Scientist: The target is diphosphoinositol-polyphosphate diphosphatase from Oomycota: MSSYEKTLIPPLNFSMVDAGVYRSGYPNKKNHSFLRQLGLRSILYLCHQPLRADNLLFFQENGIQIFHCPIDGNKEPFIGIDPEAMAGALRHLLDPSNHPILVHCTKGTHRTGCVIGCYRKIQYWSLTSIIDEYCRFAGPRMRLLDQQFIEFFS

The starting nanobody, numbered sequentially along its chain, is: QVQLVESGGGLVQAGGSLRLSCAASGAISSFYFLTWFRQAPGKEREFVAAVLGREDDTTYLPSVKGRFTISRDNAKNTVYLQMSSLKPEDTAVYYCGGIIDLNTILRNKYDYWGQGTQVTVSS

Computed backbone of the complex, before any changes:
């Protein structure tokens, strides 16, 4: 084990959502020692691009199930997030046998924020609380279309 | 069902070179991840190198980095392991495996296909 892997560096925008449910941006090698300590059973990856080879190897060697559920971002001129893709991602997230689970995309803000927002909606959080959580991670990069998607998700 | 068949092993002198091939019965791009492992007598199987099925991103065991190169030829549905500067400690049976991507859900662990191919490096 390299000394690099002994340093506990979380991935970008890492946070605990609930017991056994985590969110972040895209991990890299320096994050692997931190992720190992979470005892992850699975990851839920939301980007279209394949996972990089070093992350794939890490997940495989640690017996971490990979759920690759690409979700289009709310882009200009926009195609909205596909509700069926969201529902598919949420099925993995809601299944306790997949926990501990890490939900991630590139920055851990927009697509991850939409998934977590819809998850909170299923938990009957108020829209105000859901949007506050989304905005804490998105910051100045908040997207109205993300907020609208979460609001209208059923 | 995709099968992977290894070939190209043999006896080679230390410092020499050898190219292993892993032929797939189906499209290499149907795999998310393709790997080479090796197993020496009395030792556990050891990861050697991996490449993505659709992109050139790779990763290597540190002890072979710079000496071994994994590559693929999607037109020939073949993955290669180019080995150079071979050492006696590289002596092992080499296995090819992969992980099949279901586009949105990855559930497969990589598979070993066939018996592997023996590489023997003489001192």
């Amino acid at each position: 084990m390299s000394s690099y892997e002994k340093t506990l560096i979380p991935p970008l925008n890492f946070s605990m959502v609930d017991a056994g449910v985590y969110r972040s941006g895209y991990p890299n090698k320096k994050n692997h020692s931190f992720l190992r300590q979470l005892g992850l059973r699975s990851i839920l990856y939301l980007c279209h691009q394949p996972l990089r080879a070093d992350n794939l190897l890490f997940f495989q060697e640690n017996g971490i199930q990979i759920f690759h559920c690409p979700i289009d971002g709310n882009k200009e001129p926009f195609i909205g997030i596909d509700p069926e893709a969201m529902a598919g991602a949420l099925r993995h997230l809601l299944d306790p046998s997949n926990h501990p689970i890490l939900v991630h995309c590139t920055k851990g803000t927009h697509r991850t924020g939409c998934v977590i927002g819809c998850y909170r909606k299923i938990q009957y959080w108020s829209l105000t609380s859901i949007i506050d959580e989304y905005c804490r991670f998105a910051g100045p990069r908040m997207r109205l279309l993300d907020q609208q998607f979460i609001e209208f998700f059923s | 069902q995709v099968q992977l068949v290894e070939s190209g092993g043999g006896l080679v002198q230390a410092g020499g070179s050898l190219r292993l091939s892993c032929a797939a019965s189906g499209a290499i791009s149907s795999f998310y991840f393709l790997t080479w492992f090796r197993q020496a007598p009395g030792k556990e199987r050891e990861f050697v190198a991996a490449v993505l099925g659709r992109e050139d991103d790779t990763t290597y065991l540190p002890s072979v980095k710079g000496r071994f190169t994994i590559s693929r030829d999607n037109a020939k549905n073949t993955v290669y392991l180019q080995m150079s500067s071979l050492k006696p400690e590289d002596t092992a049976v080499y296995y090819c495996g992969g992980i099949i991507d279901l586009n949105t859900i990855l559930r497969n662990k990589y598979d070993y296909w066939g018996q592997g191919t023996q590489v023997t490096v003489s001192s």

Colleague: All structures and outcomes here are computed predictions, untested by experiment.

Scientist: What do F33M and D57N do as a first step?

Colleague: Predicted affinity falls sharply. In the parent, CDR1's Phe33 rests against the target's helical Ala53, Leu56 and Leu57, while CDR2's Asp57 hydrogen-bonds to that alanine's backbone. The variant has no reliable pose, so its contacts are unknown, and both edits are dropped.

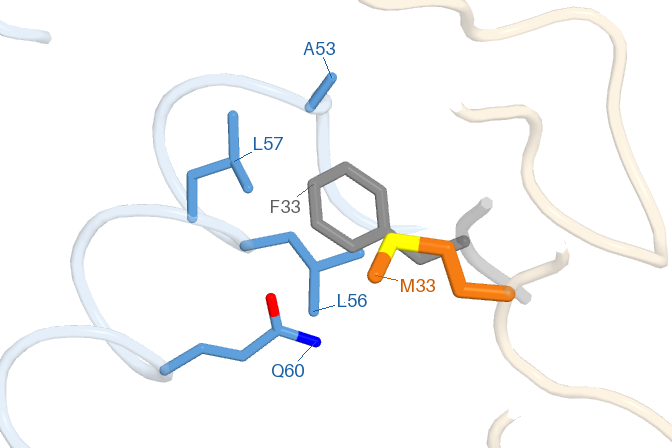
F33M beside target Ala53, Leu56 and Leu57, with the old side chain gray, the new one orange and target residues blue. The close-ups each come from a single predicted structure, whose polar contacts are dashed; the text goes by what most predictions agree on, which may be fewer bonds.

Scientist: What about Y32L with Y110T?

Colleague: That pair is predicted to bind far worse, with no dependable placement. Binder Tyr32 touches target Pro50 and Leu56 and hydrogen-bonds to the backbone of target Leu51, which a leucine side chain cannot do. Binder Tyr110 meets target Gln60, which threonine may not reach. Either loss could matter.

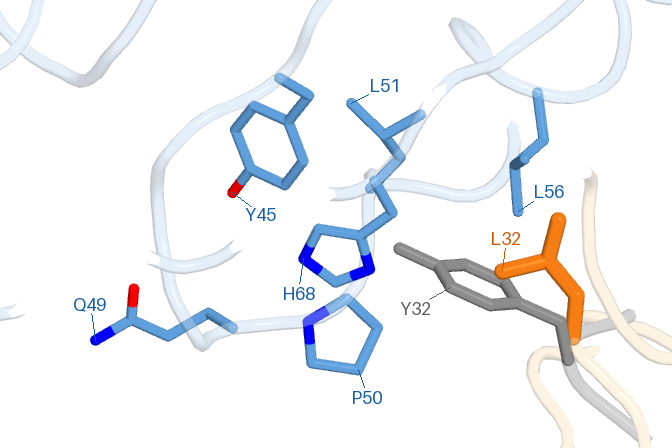
Y32L overlaid on the parent's pose, near target Pro50, Leu51 and Leu56.

Scientist: And N103T with Y110Q, both in CDR3?

Colleague: The modelled interaction gets much weaker. The parent's Asn103 only grazes target His68, while its Tyr110 offers target Gln60 an aromatic face that glutamine lacks. The variant's position is too uncertain to show what replaces these contacts.

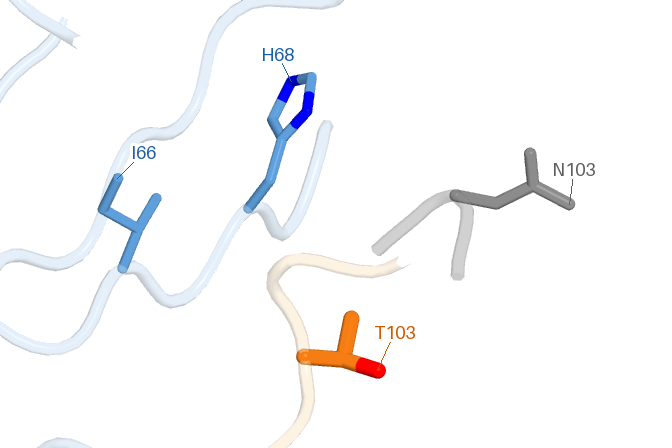
N103T on the parent's pose, beside target Ile66 and His68.

Scientist: How do A50M, D57N and L102V fare?

Colleague: They are far inferior by the score, and no clear pose emerges. Binder Ala50 and Leu102 have no steady contacts to lose, and asparagine could in principle keep Asp57's bond to target Ala53. The contacts don't explain this result.

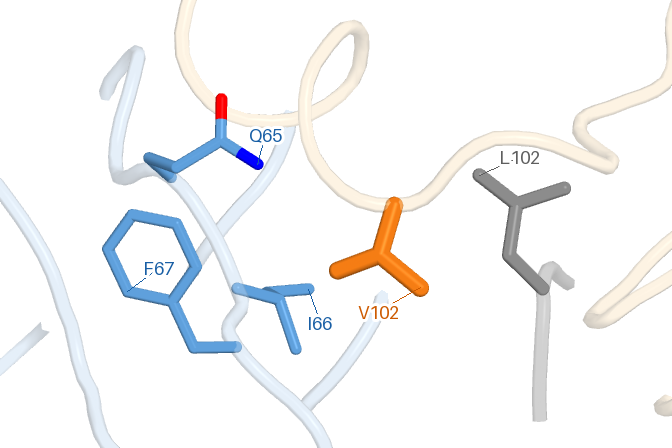
L102V on the parent's pose, near target Gln65, Ile66 and Phe67.

Scientist: What happens with F33Q and L52Y?

Colleague: Predicted affinity drops steeply, so the starting design remains the parent. Its Phe33 and Leu52 both cover target Ala53. A polar glutamine or bulky tyrosine may suit that nonpolar spot poorly, though there is no trustworthy pose to check.

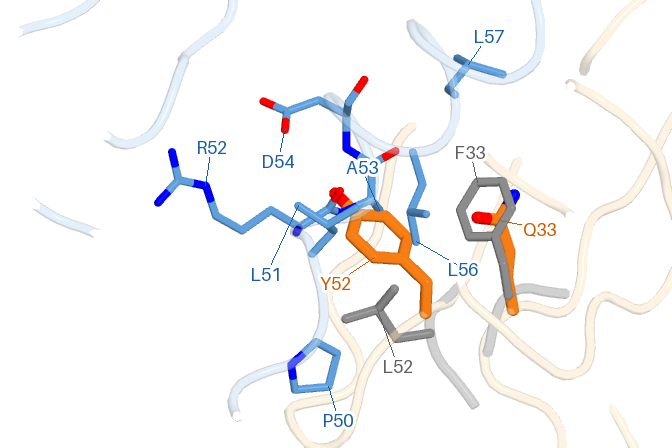
F33Q and L52Y on the parent's pose, around target Pro50, Ala53 and Leu56.

Scientist: Suppose the step is F33M with R107K?

Colleague: It is predicted to bind better and becomes the parent. Binder Met33 keeps target Ala53 and Leu56 but gives up Leu57. Binder Lys107 lies against target Gly63, whereas arginine only brushed target Gln65. The gain comes despite binder Lys65 nearing the like-charged target Lys29. F33M also appeared in the first step, so its companion edit seems to matter.

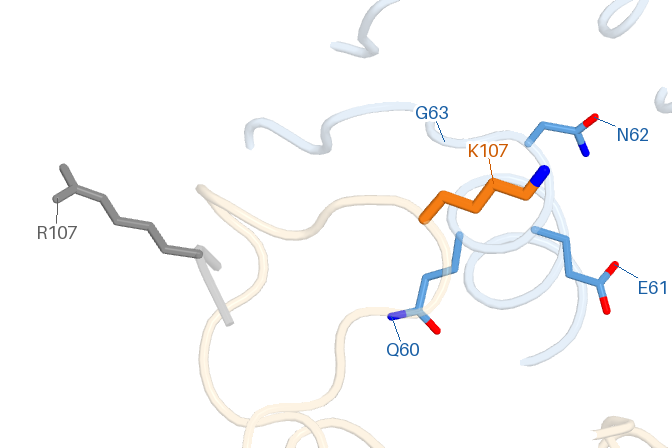
R107K near target Gln60 and Gly63, with the old binder overlaid on the new pose.

Scientist: From there, what do L52N and N108Q give?

Colleague: A much weaker modelled interaction, without a settled pose. Binder Leu52 contacts target Ala53, while binder Asn108 hardly reaches target Gln60. An amide may be a poor partner for alanine's methyl group, but neither edit is isolated.

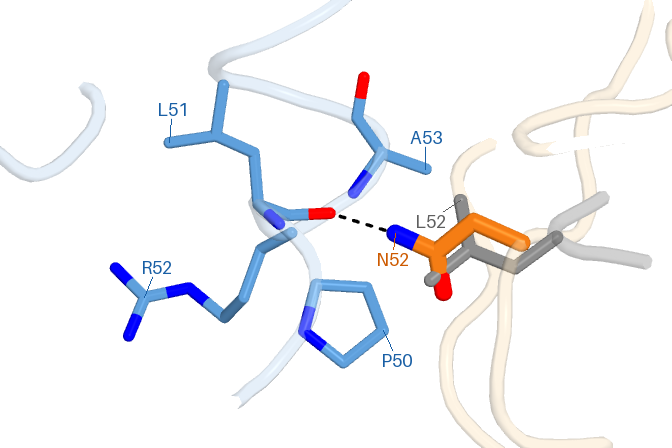
L52N beside target Pro50, Arg52 and Ala53.

Scientist: And E55V, T104N and K107R?

Colleague: Predicted affinity falls, and the parent stays. Binder Val55 loses glutamate's contact with target Pro50. Binder Asn104 skims target Gln65 but no longer Ile66, while Arg107 keeps lysine's contact with target Gly63. Elsewhere, binder Tyr32 and Thr59 lose packing against target Leu51 and Leu57, respectively. Those losses may outweigh the separation of the two lysines.

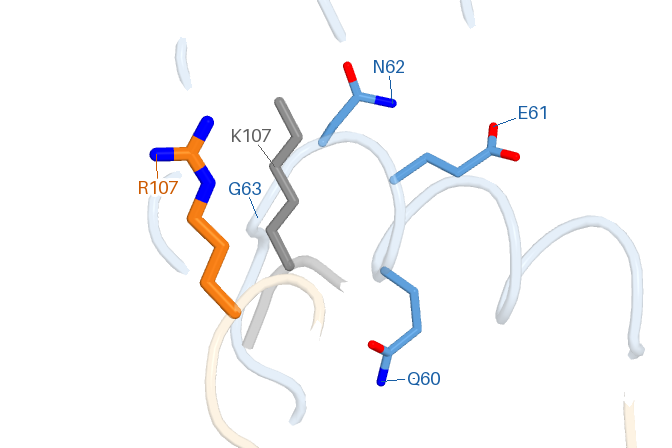
K107R near target Gln60, Glu61 and Gly63.

Scientist: What about D57N with L102V?

Colleague: The design is superior by the score, and both edits carry forward. Binder Asn57, like aspartate, touches target Arg52 and bonds to the Ala53 backbone. Binder Val102 keeps leucine's contact with target Ile66 and adds Leu56. That extra hydrophobic packing may help, though the credit cannot be divided.

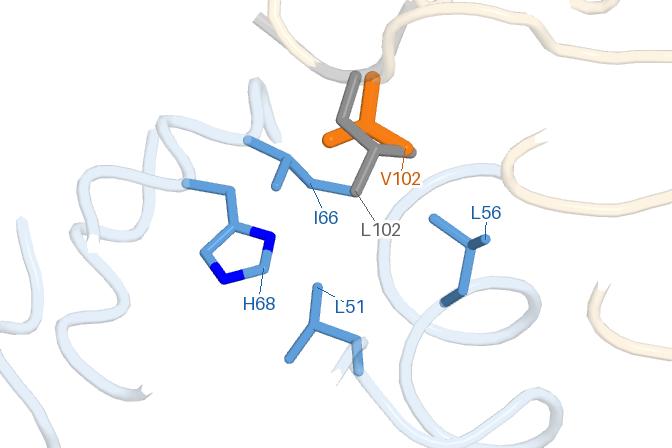
L102V among target Leu51, Leu56, Ile66 and His68.

Scientist: How does this parent respond to D101R and K107R?

Colleague: The variant is predicted to bind much worse and cannot be placed reliably. Neither Asp101 nor Lys107 steadily touches the target in this parent, so contacts offer no explanation. The charge reversal might disturb CDR3 itself.

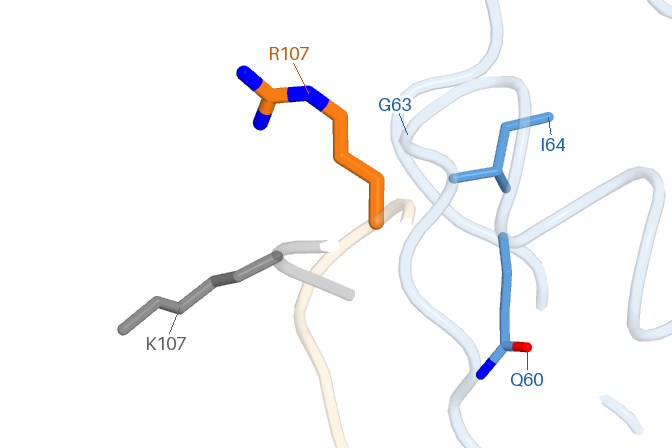
K107R beside target Gln60, Gly63 and Ile64.

Scientist: And to L52V with T59M?

Colleague: The modelled interaction weakens greatly, leaving the pose unresolved. Binder Leu52 spans target Pro50 and Ala53, and binder Thr59 sits against target Ala53 and Asp54. Valine may be too short for its site, or methionine too long for its own.

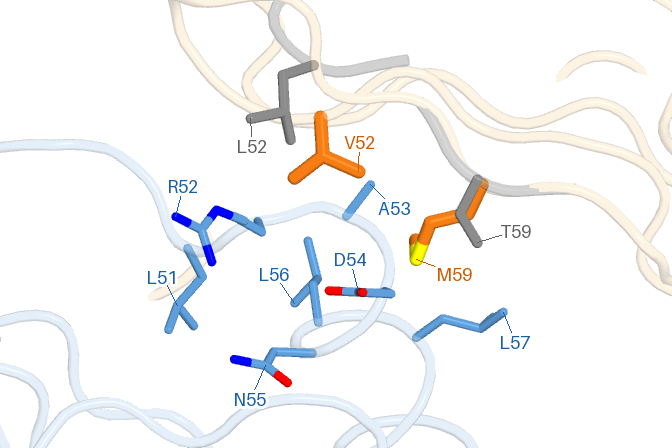
L52V and T59M on the parent's pose, near target Ala53, Asp54 and Leu57.

Scientist: What comes of Y32T with T58V?

Colleague: A large fall in predicted affinity, and no convincing pose. Binder Tyr32 now contacts target Pro50, Leu51, Leu56 and His68, hydrogen-bonding to His68 and the Leu51 backbone. Threonine probably cannot bridge them. Binder Thr58 only grazes target Ala53, but its edit may contribute.

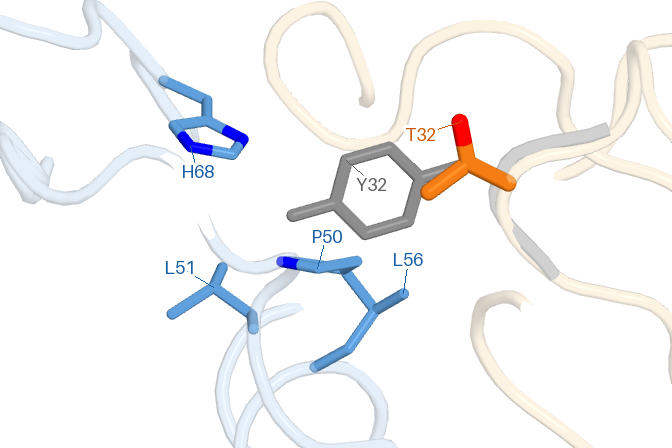
Y32T on the parent's pose, among target Pro50, Leu51, Leu56 and His68.

Scientist: And Y32L with N103L?

Colleague: That is far inferior by the score, with uncertain placement, so the parent is unchanged. Leucine lacks binder Tyr32's ring and hydroxyl. Binder Asn103 bonds through its backbone to target Gln65 and also bonds to the target's His68 backbone, a link leucine would presumably lose.

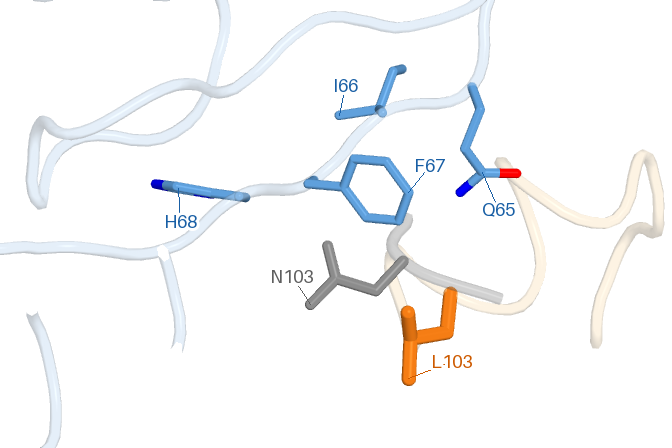
N103L on the parent's pose, along target Gln65, Phe67 and His68.

Scientist: What do S30D, A50M and K107R do?

Colleague: Predicted affinity rises, making this the parent. Where alanine had no steady contact, binder Met50 reaches target Ala53, Leu56 and Leu57. Binder positions 30 and 107 lack steady contacts before and after. Binder Thr59 gains a hydrogen bond to target Asp54, while Tyr32, Met33 and Val102 lose packing against target Leu51, Ala53 and Leu56, respectively. Methionine covering the helix is a plausible cause, though it is not isolated.

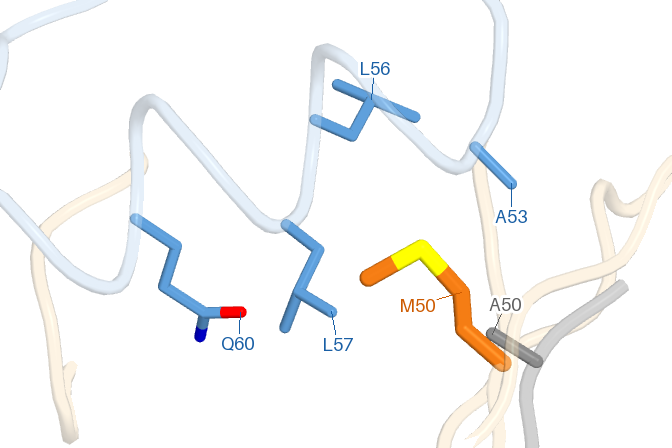
A50M beside target Ala53, Leu56 and Leu57.

Scientist: What about Y32F with T58V?

Colleague: The pair is predicted to bind far worse, has no credible pose and is dropped. Phenylalanine keeps binder Tyr32's ring but lacks the hydroxyl for bonding to target His68 and the Leu51 backbone. That suggests the hydroxyl matters. Binder Thr58 only brushes target Ala53 and Asp54, yet T58V cannot be ruled out.

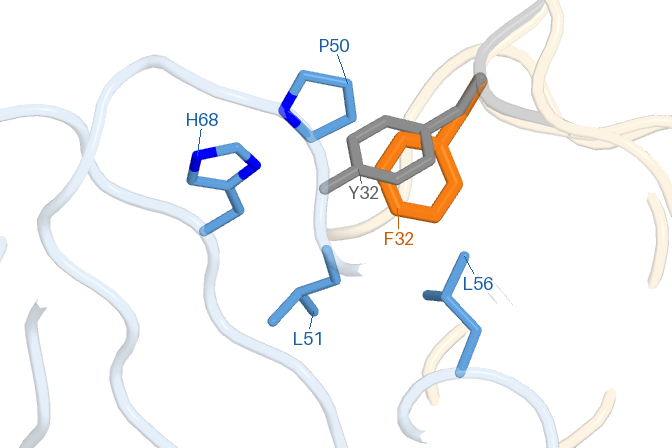
Y32F on the parent's pose, near target Pro50, Leu51, Leu56 and His68.

Scientist: Which design is best overall?

Colleague: The one carrying S30D, F33M, A50M, D57N and L102V, with Arg107 restored. It has a confidently modelled interface and is predicted to bind far better than the start: QVQLVESGGGLVQAGGSLRLSCAASGAISDFYMLTWFRQAPGKEREFVAMVLGREDNTTYLPSVKGRFTISRDNAKNTVYLQMSSLKPEDTAVYYCGGIIDVNTILRNKYDYWGQGTQVTVSS

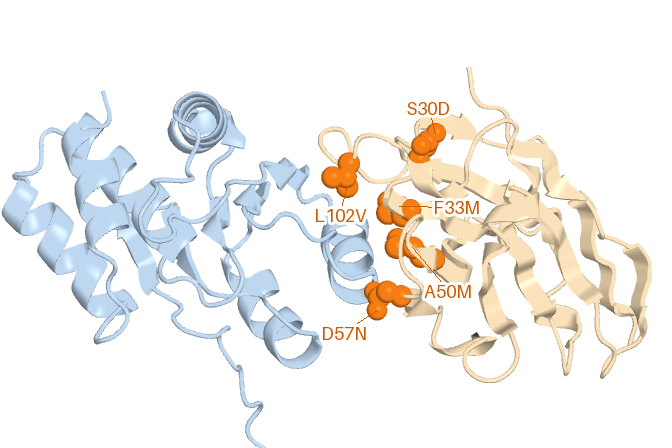
The final complex, with the target pale blue, the binder pale orange and side chains that differ from the start as orange spheres.

Scientist: So what does this target want from a binder?

Colleague: The predictions favor nonpolar cover for target Pro50, Ala53, Leu56, Leu57 and Ile66, supplied by binder Met33, Phe47, Met50, Leu52 and Val102. Around that, they favor hydrogen bonds from binder to target: Tyr32 to Leu51 and His68, Asn57 to Ala53, Thr59 to Asp54, Asn103 to Gln65 and His68, and Tyr110 to Gln60.

They disfavor replacing binder Tyr32, Leu52, Asn103 or Tyr110, although those edits always come with others. They also favor judging edits in context: F33M, A50M, D57N and L102V all appear in combinations that fare badly on the starting design, yet all belong to the best one.